# Mutating a minibinder against an anti-sigma factor antagonist

The target was an anti-sigma factor antagonist from Chloroflexota.

Target sequence: MNITVAEHVQRTVTIAIKDRFDVVTAPQLKAEVERLLDEGVVDFVIDLAATPFMDSAGMAVLVTLLRRCRMKGGNVKLVWPQAEPVQRTLTLTRFDQVFEILGR

Starting binder sequence: MSEEIKKQVEEVRELAKKVADAFVSGDPEGLSLLAELFSIARKYAEKSGDVKIAKRFARFLTEIALALANGEPDQEVLDEKFDKMFVAGKDSQ

Predicted complex (target, then binder):
Amino acid sequence: MNITVAEHVQRTVTIAIKDRFDVVTAPQLKAEVERLLDEGVVDFVIDLAATPFMDSAGMAVLVTLLRRCRMKGGNVKLVWPQAEPVQRTLTLTRFDQVFEILGR
Amino acid sequence: MSEEIKKQVEEVRELAKKVADAFVSGDPEGLSLLAELFSIARKYAEKSGDVKIAKRFARFLTEIALALANGEPDQEVLDEKFDKMFVAGKDSQ
């Protein structure tokens, strides 16, 4: 039998947000994801399970990250939040139809 | 729609155009404009007290997010989608 085997390794980075994800804290996540994008990471899981609150600034960071990843052939997935205010933010804006959702 | 709601709808439309232009041009203010768009549109949807108006704002926000995520936002395309969502409910489901 004449075969060739090759292995390809890709990084997927999971970032769990365990604090408020709002105008005050969003710049910290933005900086971390920009660093990882510069390292060549194009697939992210943003874990909102323990996120107690998210506002429009947080949503804007997620959309911008999704854009950056898709432009490079990657993706962003969200772990469904357990906090009802965050769940409502995603469903009322229909952003649960924008992102691939895990654990819903 | 009331005159107040009409003014709010046009404010959201104009801000959405600025967002699209900022993302196409690579303007560093794009993120701030997008956050403002999401904040204002959500505020106006909640303030309206009208389920149909709130759903139209939500649909528009989704379309903006998808346009940004899927490529270069086109102001004319977004403007057309906005008209379909807010002009007399012609294309609403």

All structures and effects on binding described here came from computation rather than experiment.

## Trial 1: L34W

The L34W variant was expected to be a much weaker binder than the starting design, which remained the current lead. Leu34, on the binder's second helix, had rested against the target's Ala60 and Val63. With tryptophan there, the binder could not be placed reliably on the target. The double ring was probably too bulky for a patch that suited leucine.

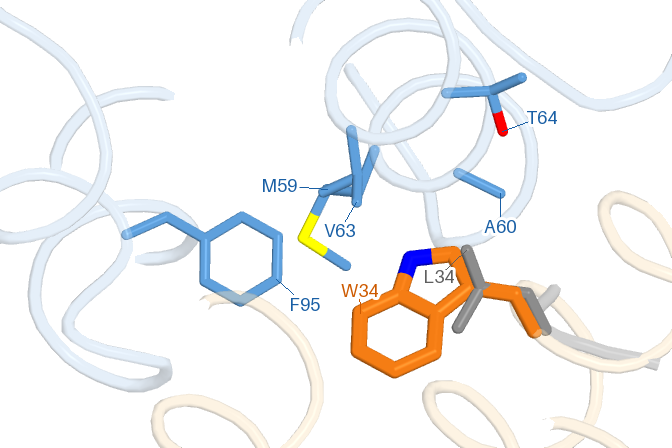
L34W laid onto the earlier design's pose near target Ala60 and Val63, with the old side chain in gray, the new one in orange and target residues in blue. The close-ups each come from a single predicted structure, whose polar contacts are dashed; only those that persist from model to model count as bonds in the text.

## Trial 2: R59G + T62S + M85Y

R59G + T62S + M85Y outperformed the starting design in silico by a wide margin and became the current lead. On the binder's third helix, Ser62 kept threonine's contact with target Arg94 but lost its hydrogen bond to the backbone of target Thr93. Position 59 only grazed Arg94 before and after, as the new Tyr85 on the fourth helix now did. Elsewhere, binder Arg42 gained contacts with target Met59 and Thr93, and a backbone hydrogen bond to target Ser56 shifted from binder Ala35 to Ser39. Removing a positive charge near Arg94 may have helped, but no mutation was tested alone.

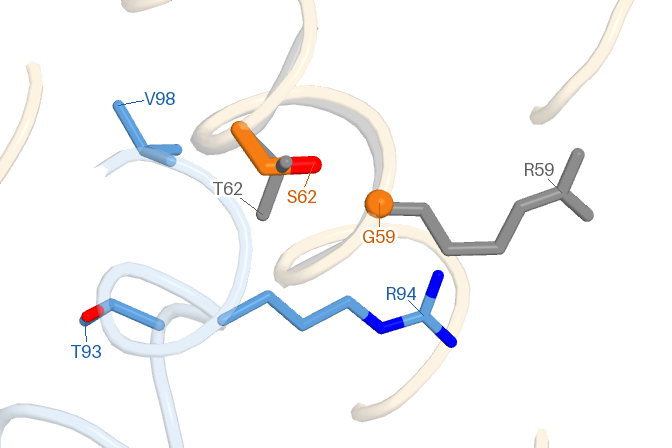
T62S and R59G, shown with target Thr93, Arg94 and Val98.

## Trial 3: F23V + L66V + L68I

With F23V + L66V + L68I, the design greatly underperformed the current lead in silico and was dropped. The mutated positions kept their target partners: Arg67 for Val23, Val98 for Val66, and Val63 and Arg67 for Ile68. Binder Arg42, however, came away from target Met59 and Thr93. All the new side chains branch close to the backbone, which helices tend to disfavor, so a subtly altered fit was plausible.

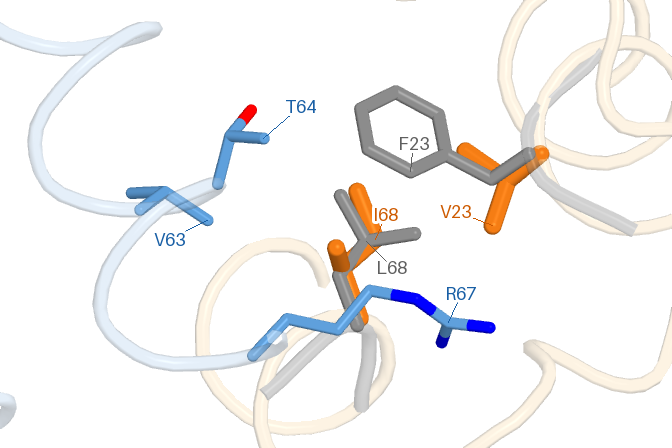
L68I and F23V beside target Val63, Thr64 and Arg67.

## Trial 4: F38V + A41L + G59R

F38V + A41L + G59R was expected to give a far weaker binder, so the current lead stood. Binder Phe38 had spanned target Ser56, Met59, Ala60, Val63 and Phe95, whereas valine reached only Ser56 and Met59. The binder's restored Arg59 put a positive charge against target Arg94, and its Leu41 made no lasting contact. Lost hydrophobic coverage and charge repulsion could both have contributed.

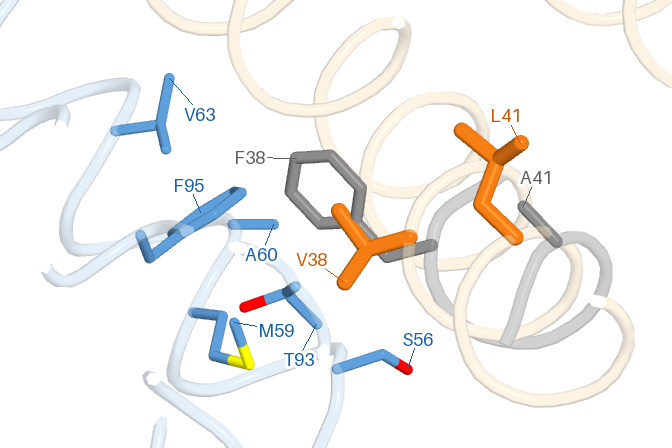
F38V and A41L, with target residues including Met59, Ala60, Val63 and Phe95.

## Trial 5: F23D + R42T + K55Y

The F23D + R42T + K55Y variant underperformed the current lead in silico and was not kept. On the binder's first helix, Asp23 gave up phenylalanine's contact with target Arg67. Thr42 touched target Leu92 and Thr93 but lacked arginine's hydrogen bond to Thr89 and its contact with Met59. Binder Tyr55 lay against target Arg94, which lysine had only brushed. The new contacts apparently did not make up for those lost.

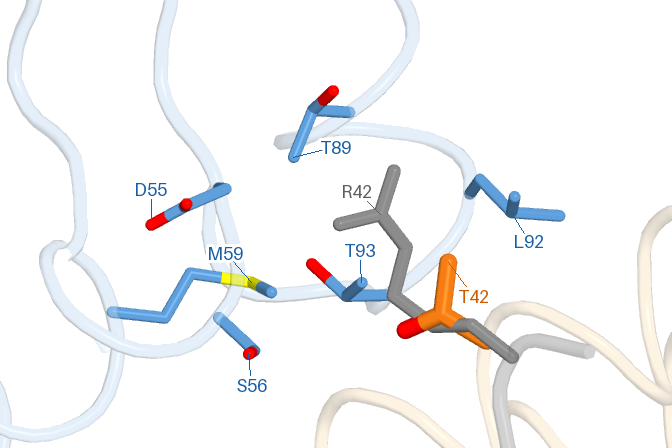
R42T among target Met59, Thr89, Leu92 and Thr93.

## Trial 6: L66Q

L66Q was expected to make a weaker binder than the current lead and was set aside. Like leucine, binder Gln66 touched target Val98, and it added hydrogen bonds to target Arg70 and the backbone of target Gln97. Meanwhile, binder Arg42 lost touch with target Met59 and Thr93. Polar groups must shed water to pair across an interface, so the added bonds may have been worth less than a nonpolar side chain beside Val98.

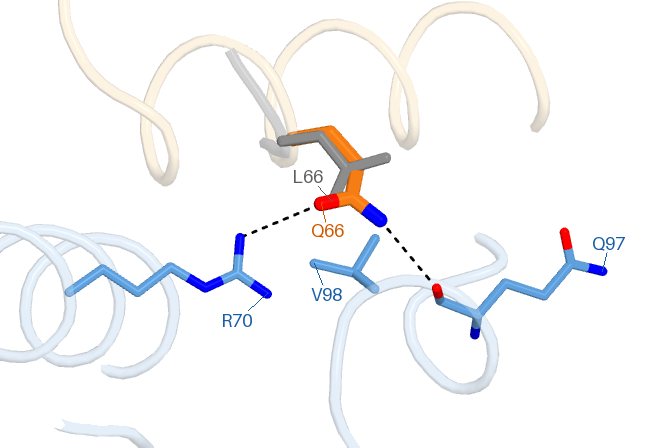
L66Q next to target Arg70, Gln97 and Val98.

## Trial 7: L68Y

In silico, L68Y underperformed heavily, leaving the current lead in place. Binder Leu68, on the third helix, had touched target Val63 while its backbone hydrogen-bonded to target Arg67. Tyrosine kept the contact but lost the bond. Binder Leu34 also parted from Val63, and binder Phe38 and Ser39 from target Ser56, suggesting that the larger ring disturbed how the neighboring helix sat.

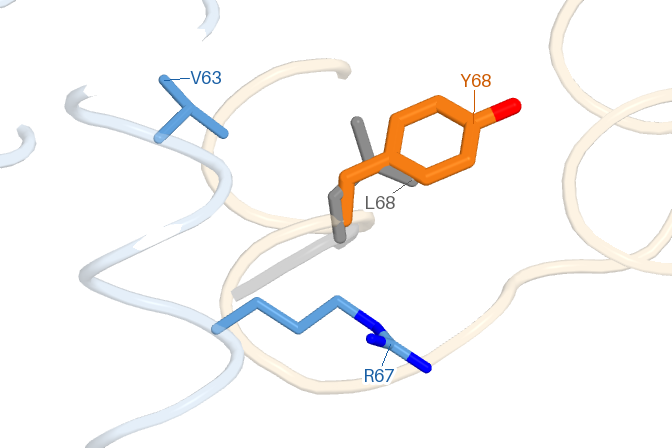
L68Y with target Val63 and Arg67.

## Trial 8: F38W

The F38W design was expected to be a much weaker binder than the current lead and was discarded. Binder Phe38 had occupied a largely hydrophobic site formed by target Met59, Ala60, Val63 and Phe95, but tryptophan yielded no dependable model of the complex. Being aromatic was evidently not enough, and the site seemed to select for phenylalanine's size and shape.

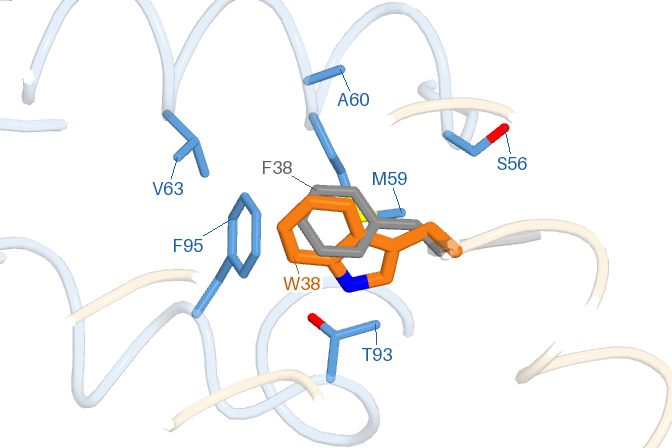
F38W amid target Met59, Ala60, Val63 and Phe95.

## Trial 9: L31E

L31E outperformed the current lead in silico and was carried forward. Leu31, on the binder's second helix, had lain against target Lys30, Ala60 and Val61. Glutamate still touched Ala60 and Val61, while forming a salt bridge with Lys30 and a hydrogen bond to target Thr64. It probably suited this mixed surface because its carbon stem could cover the nonpolar residues while its charged tip found polar partners.

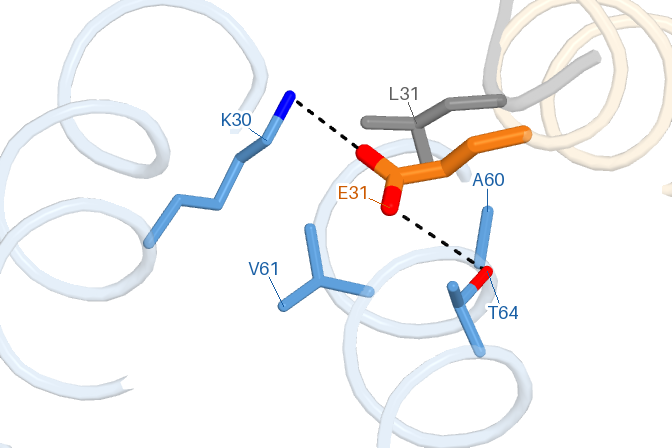
L31E alongside target Lys30, Ala60, Val61 and Thr64.

## Trial 10: E31D + A35K + R56A

Together, E31D + A35K + R56A were expected to produce a weaker binder, and the current lead was retained. Binder Asp31 preserved the salt bridge to target Lys30 and the hydrogen bond to Thr64 but, being a carbon shorter, no longer rested on Ala60, Val61 or Thr64. Binder Lys35 settled against target Ser56 and Ala57, and binder position 56 stayed off the interface. The thinner contact at position 31 was a possible cause, though it was not isolated.

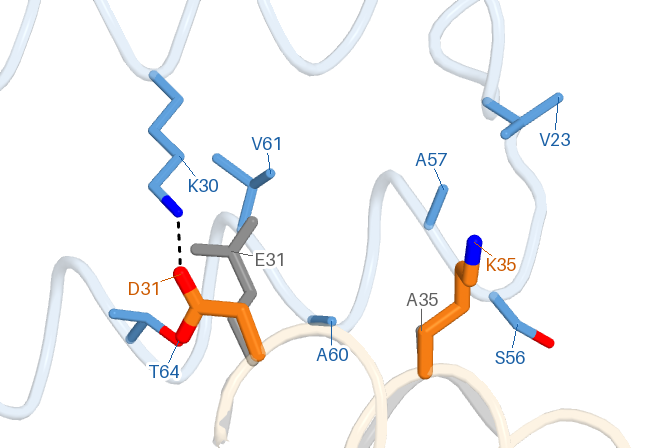
E31D and A35K, with target residues including Lys30, Ser56, Ala57 and Thr64.

## Trial 11: E72K

E72K performed about as well as the current lead in silico and was not adopted. Glu72, in a binder loop, had only skimmed target Arg67, and lysine made no persistent contact. That the charge could be reversed with so little effect suggested that this position contributed little.

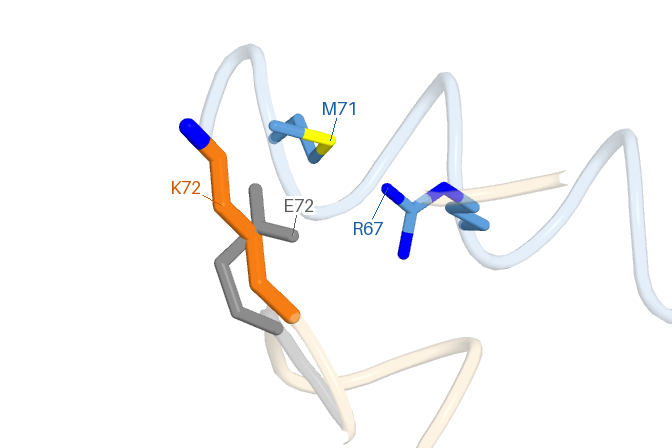
E72K shown with target Arg67 and Met71.

## Trial 12: P73L

The P73L variant was expected to be a stronger binder and took over as the current lead. Pro73, in the same binder loop, had scarcely met target Arg67, and leucine had no stable target partner. Farther away, binder Arg42 gained a hydrogen bond to target Ser56 and contacts with Met59 and Thr93, and no longer sat near the like charge of target Arg88. Replacing a rigid proline may have let the helices settle differently, but the local contacts did not explain the gain.

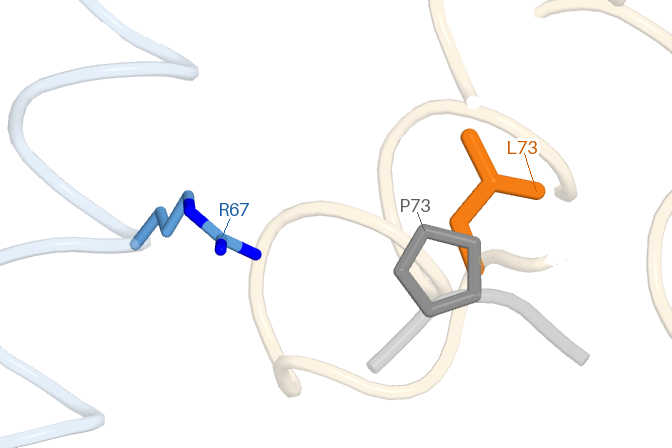
P73L shown with target Arg67.

## Trial 13: L68M

L68M underperformed the current lead in silico, so leucine stayed. Binder Met68 kept both the contact and the backbone hydrogen bond with target Arg67, and it also reached target Val63. However, binder Ser39 and Arg42 lost their hydrogen bonds to target Ser56. As with tyrosine, a new shape at position 68 appeared to unsettle the second helix.

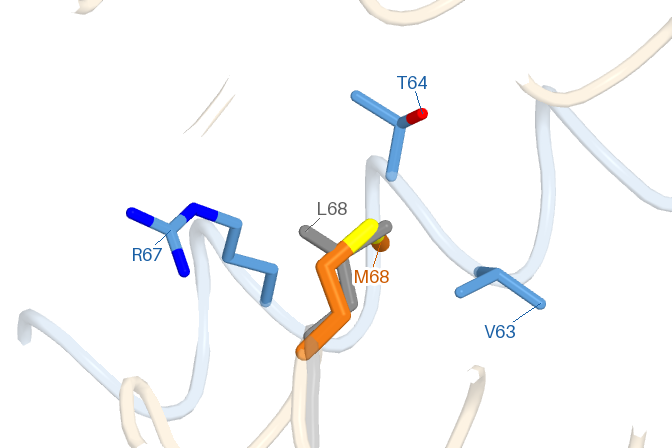
L68M beside target Val63, Thr64 and Arg67.

## Trial 14: F38K

With F38K, the design was expected to be a far weaker binder than the current lead and went no further. Binder Phe38 had covered target Met59, Ala60, Val63 and Phe95, whereas the lysine variant had no trustworthy bound arrangement. Burying a charge in this hydrophobic site, without an acidic partner, was probably too costly.

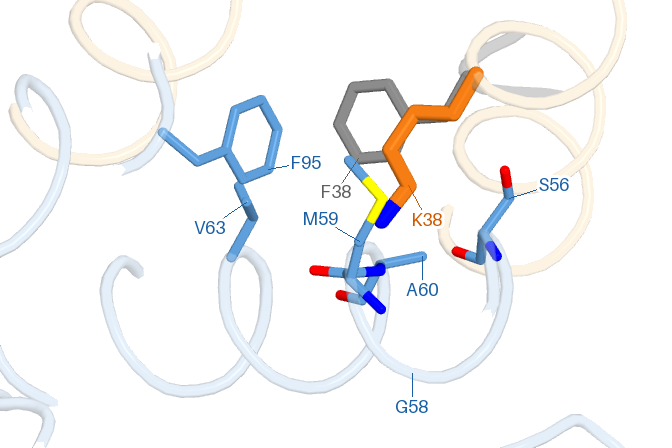
F38K laid onto the earlier design's pose, near target Met59, Ala60, Val63 and Phe95.

## Trial 15: N70D

N70D left the expected binding essentially unchanged, and the current lead kept its asparagine. At the end of the binder's third helix, the hydrogen bond from Asn70 to target Arg70 became a salt bridge from Asp70. The added attraction may have been offset by the cost of pulling water away from a charged group.

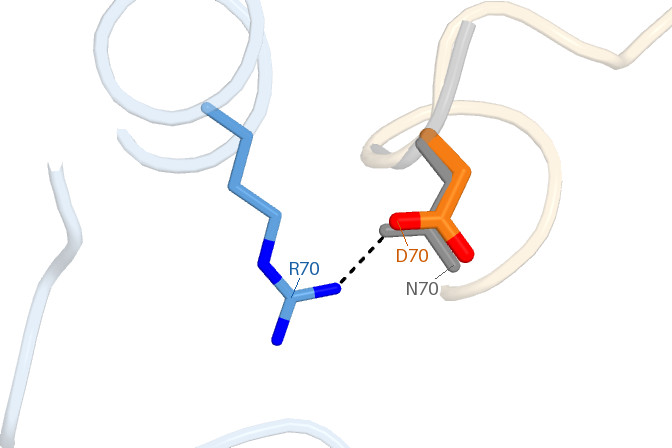
The binder's N70D mutation with target Arg70.

## Trial 16: A35L + R42I + L68F

A35L + R42I + L68F underperformed the current lead in silico by a large margin and was rejected. Nonpolar contacts spread, with binder Leu35 meeting target Ala60 and binder Phe68 reaching target Val63. Yet binder Ile42, although touching target Ser56, Met59 and Thr93, could not make arginine's hydrogen bonds to Ser56 and Thr89. Binder Phe23 also left target Arg67, and binder Glu31 left target Ala60 and Val61. The combination seemed to displace more useful interactions than it created.

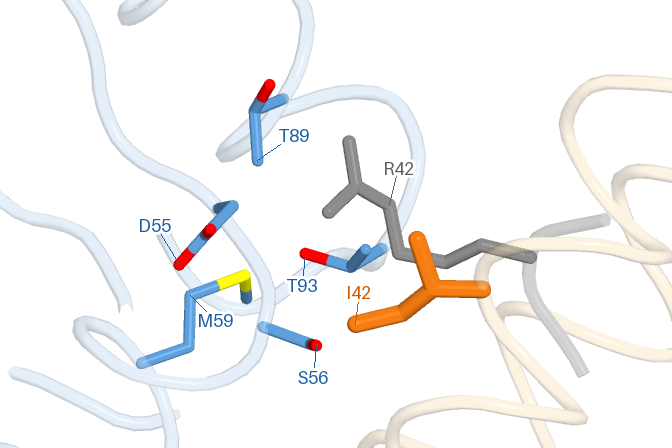
R42I among target Ser56, Met59, Thr89 and Thr93.

## Trial 17: F38L + G59R + S62V

The F38L + G59R + S62V variant was expected to be a weaker binder and did not replace the current lead. Binder Leu38 held on to target Met59, Ala60 and Phe95 but missed Val63. Binder Arg59 again brought a like charge near target Arg94, while binder Val62 touched Arg94 and added target Val98. The binder's Arg42 lost its links to target Ser56, Met59 and Thr93. As in trial 4, an underfilled site and repulsion were both plausible and could not be separated.

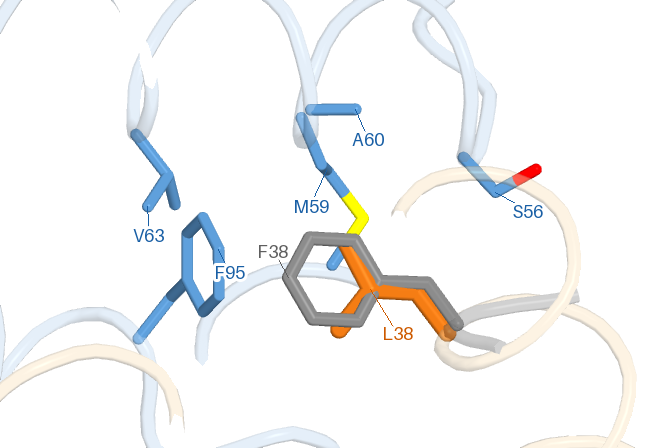
F38L with target Met59, Ala60, Val63 and Phe95.

## Trial 18: K55E

In silico, K55E came out roughly level with the current lead and was not carried forward. Lysine and glutamate at this position on the binder's third helix both made only glancing contact with target Arg94. The side chain was probably too peripheral for its charge to matter much.

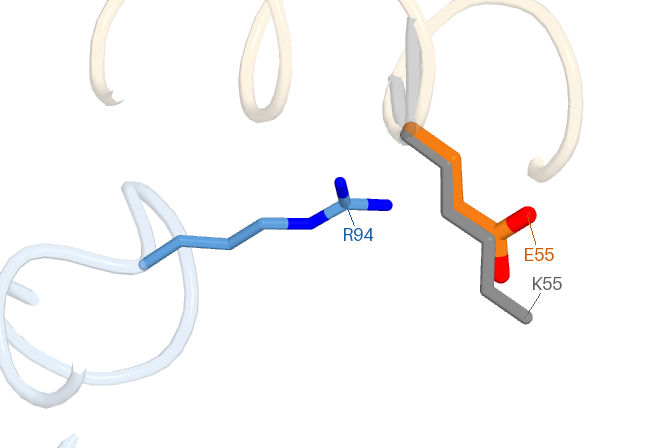
K55E shown with target Arg94.

## Trial 19: F23Q + E31D + I40L

F23Q + E31D + I40L underperformed in silico, and the current lead held. Binder Gln23 only brushed target Arg67, which also lost its hydrogen bond with the backbone of binder Leu68. Binder Asp31 again kept its polar bonds to target Lys30 and Thr64 while missing Ala60 and Val61. Binder position 40 had no lasting target contact with either side chain. The losses at positions 23 and 31 echoed trials 5 and 10, although neither was tested alone.

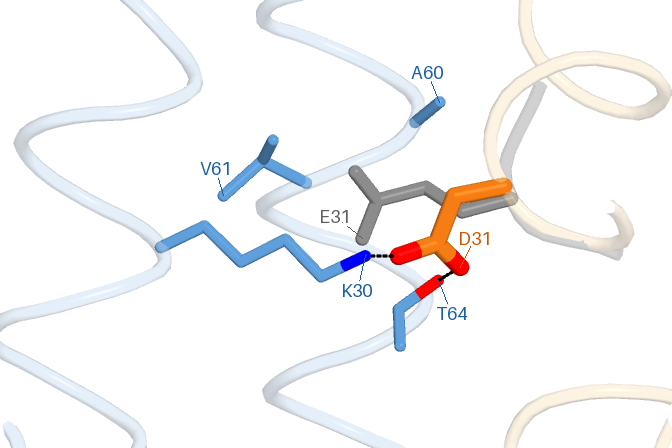
E31D near target Lys30, Ala60, Val61 and Thr64.

## The resulting design

The best design overall came from trial 12. It carried L31E + R59G + T62S + P73L + M85Y, had a confidently modelled interface, and was expected to be a much stronger binder than the starting design.

Final binder sequence: MSEEIKKQVEEVRELAKKVADAFVSGDPEGESLLAELFSIARKYAEKSGDVKIAKRFAGFLSEIALALANGELDQEVLDEKFDKYFVAGKDSQ

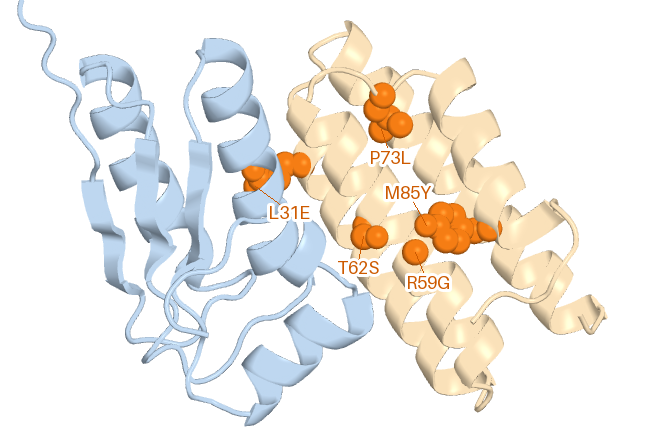
The whole final complex, with the target in pale blue, the binder in pale orange and the side chains that differ from the start as orange spheres.

## What this target wants from a binder

The predictions favored a closely fitted hydrophobic center on the binder's second and third helices. Phe38 covered target Met59, Ala60, Val63 and Phe95, and every design with a smaller, larger or charged replacement did worse. Leucine was preferred at binder positions 34, 66 and 68, facing target Ala60 and Val63, Val98, and Arg67, respectively. The binder's small Ala65 and Ala69 completed this surface but were never varied.

Around that center, the predictions favored long side chains combining polar bonds with nonpolar contact: Glu31 toward target Lys30 and Thr64, and Arg42 toward target Ser56 and Thr89. They also favored Phe23 against target Arg67, and Gly59, Ser62 and Tyr85 as a set near target Arg94. Of these, only Glu31 was supported by a single mutation. Leucine at binder loop position 73 helped without a steady contact of its own.

The predictions argued against bulkier rings at binder positions 34, 38 and 68, a charge in the hydrophobic center, glutamine at binder position 66 and, more tentatively, arginine at binder position 59 beside target Arg94. Charge changes at binder positions 55, 70 and 72 made little difference. Added contacts alone were a poor guide, because variants that gained them often lost others elsewhere in the interface.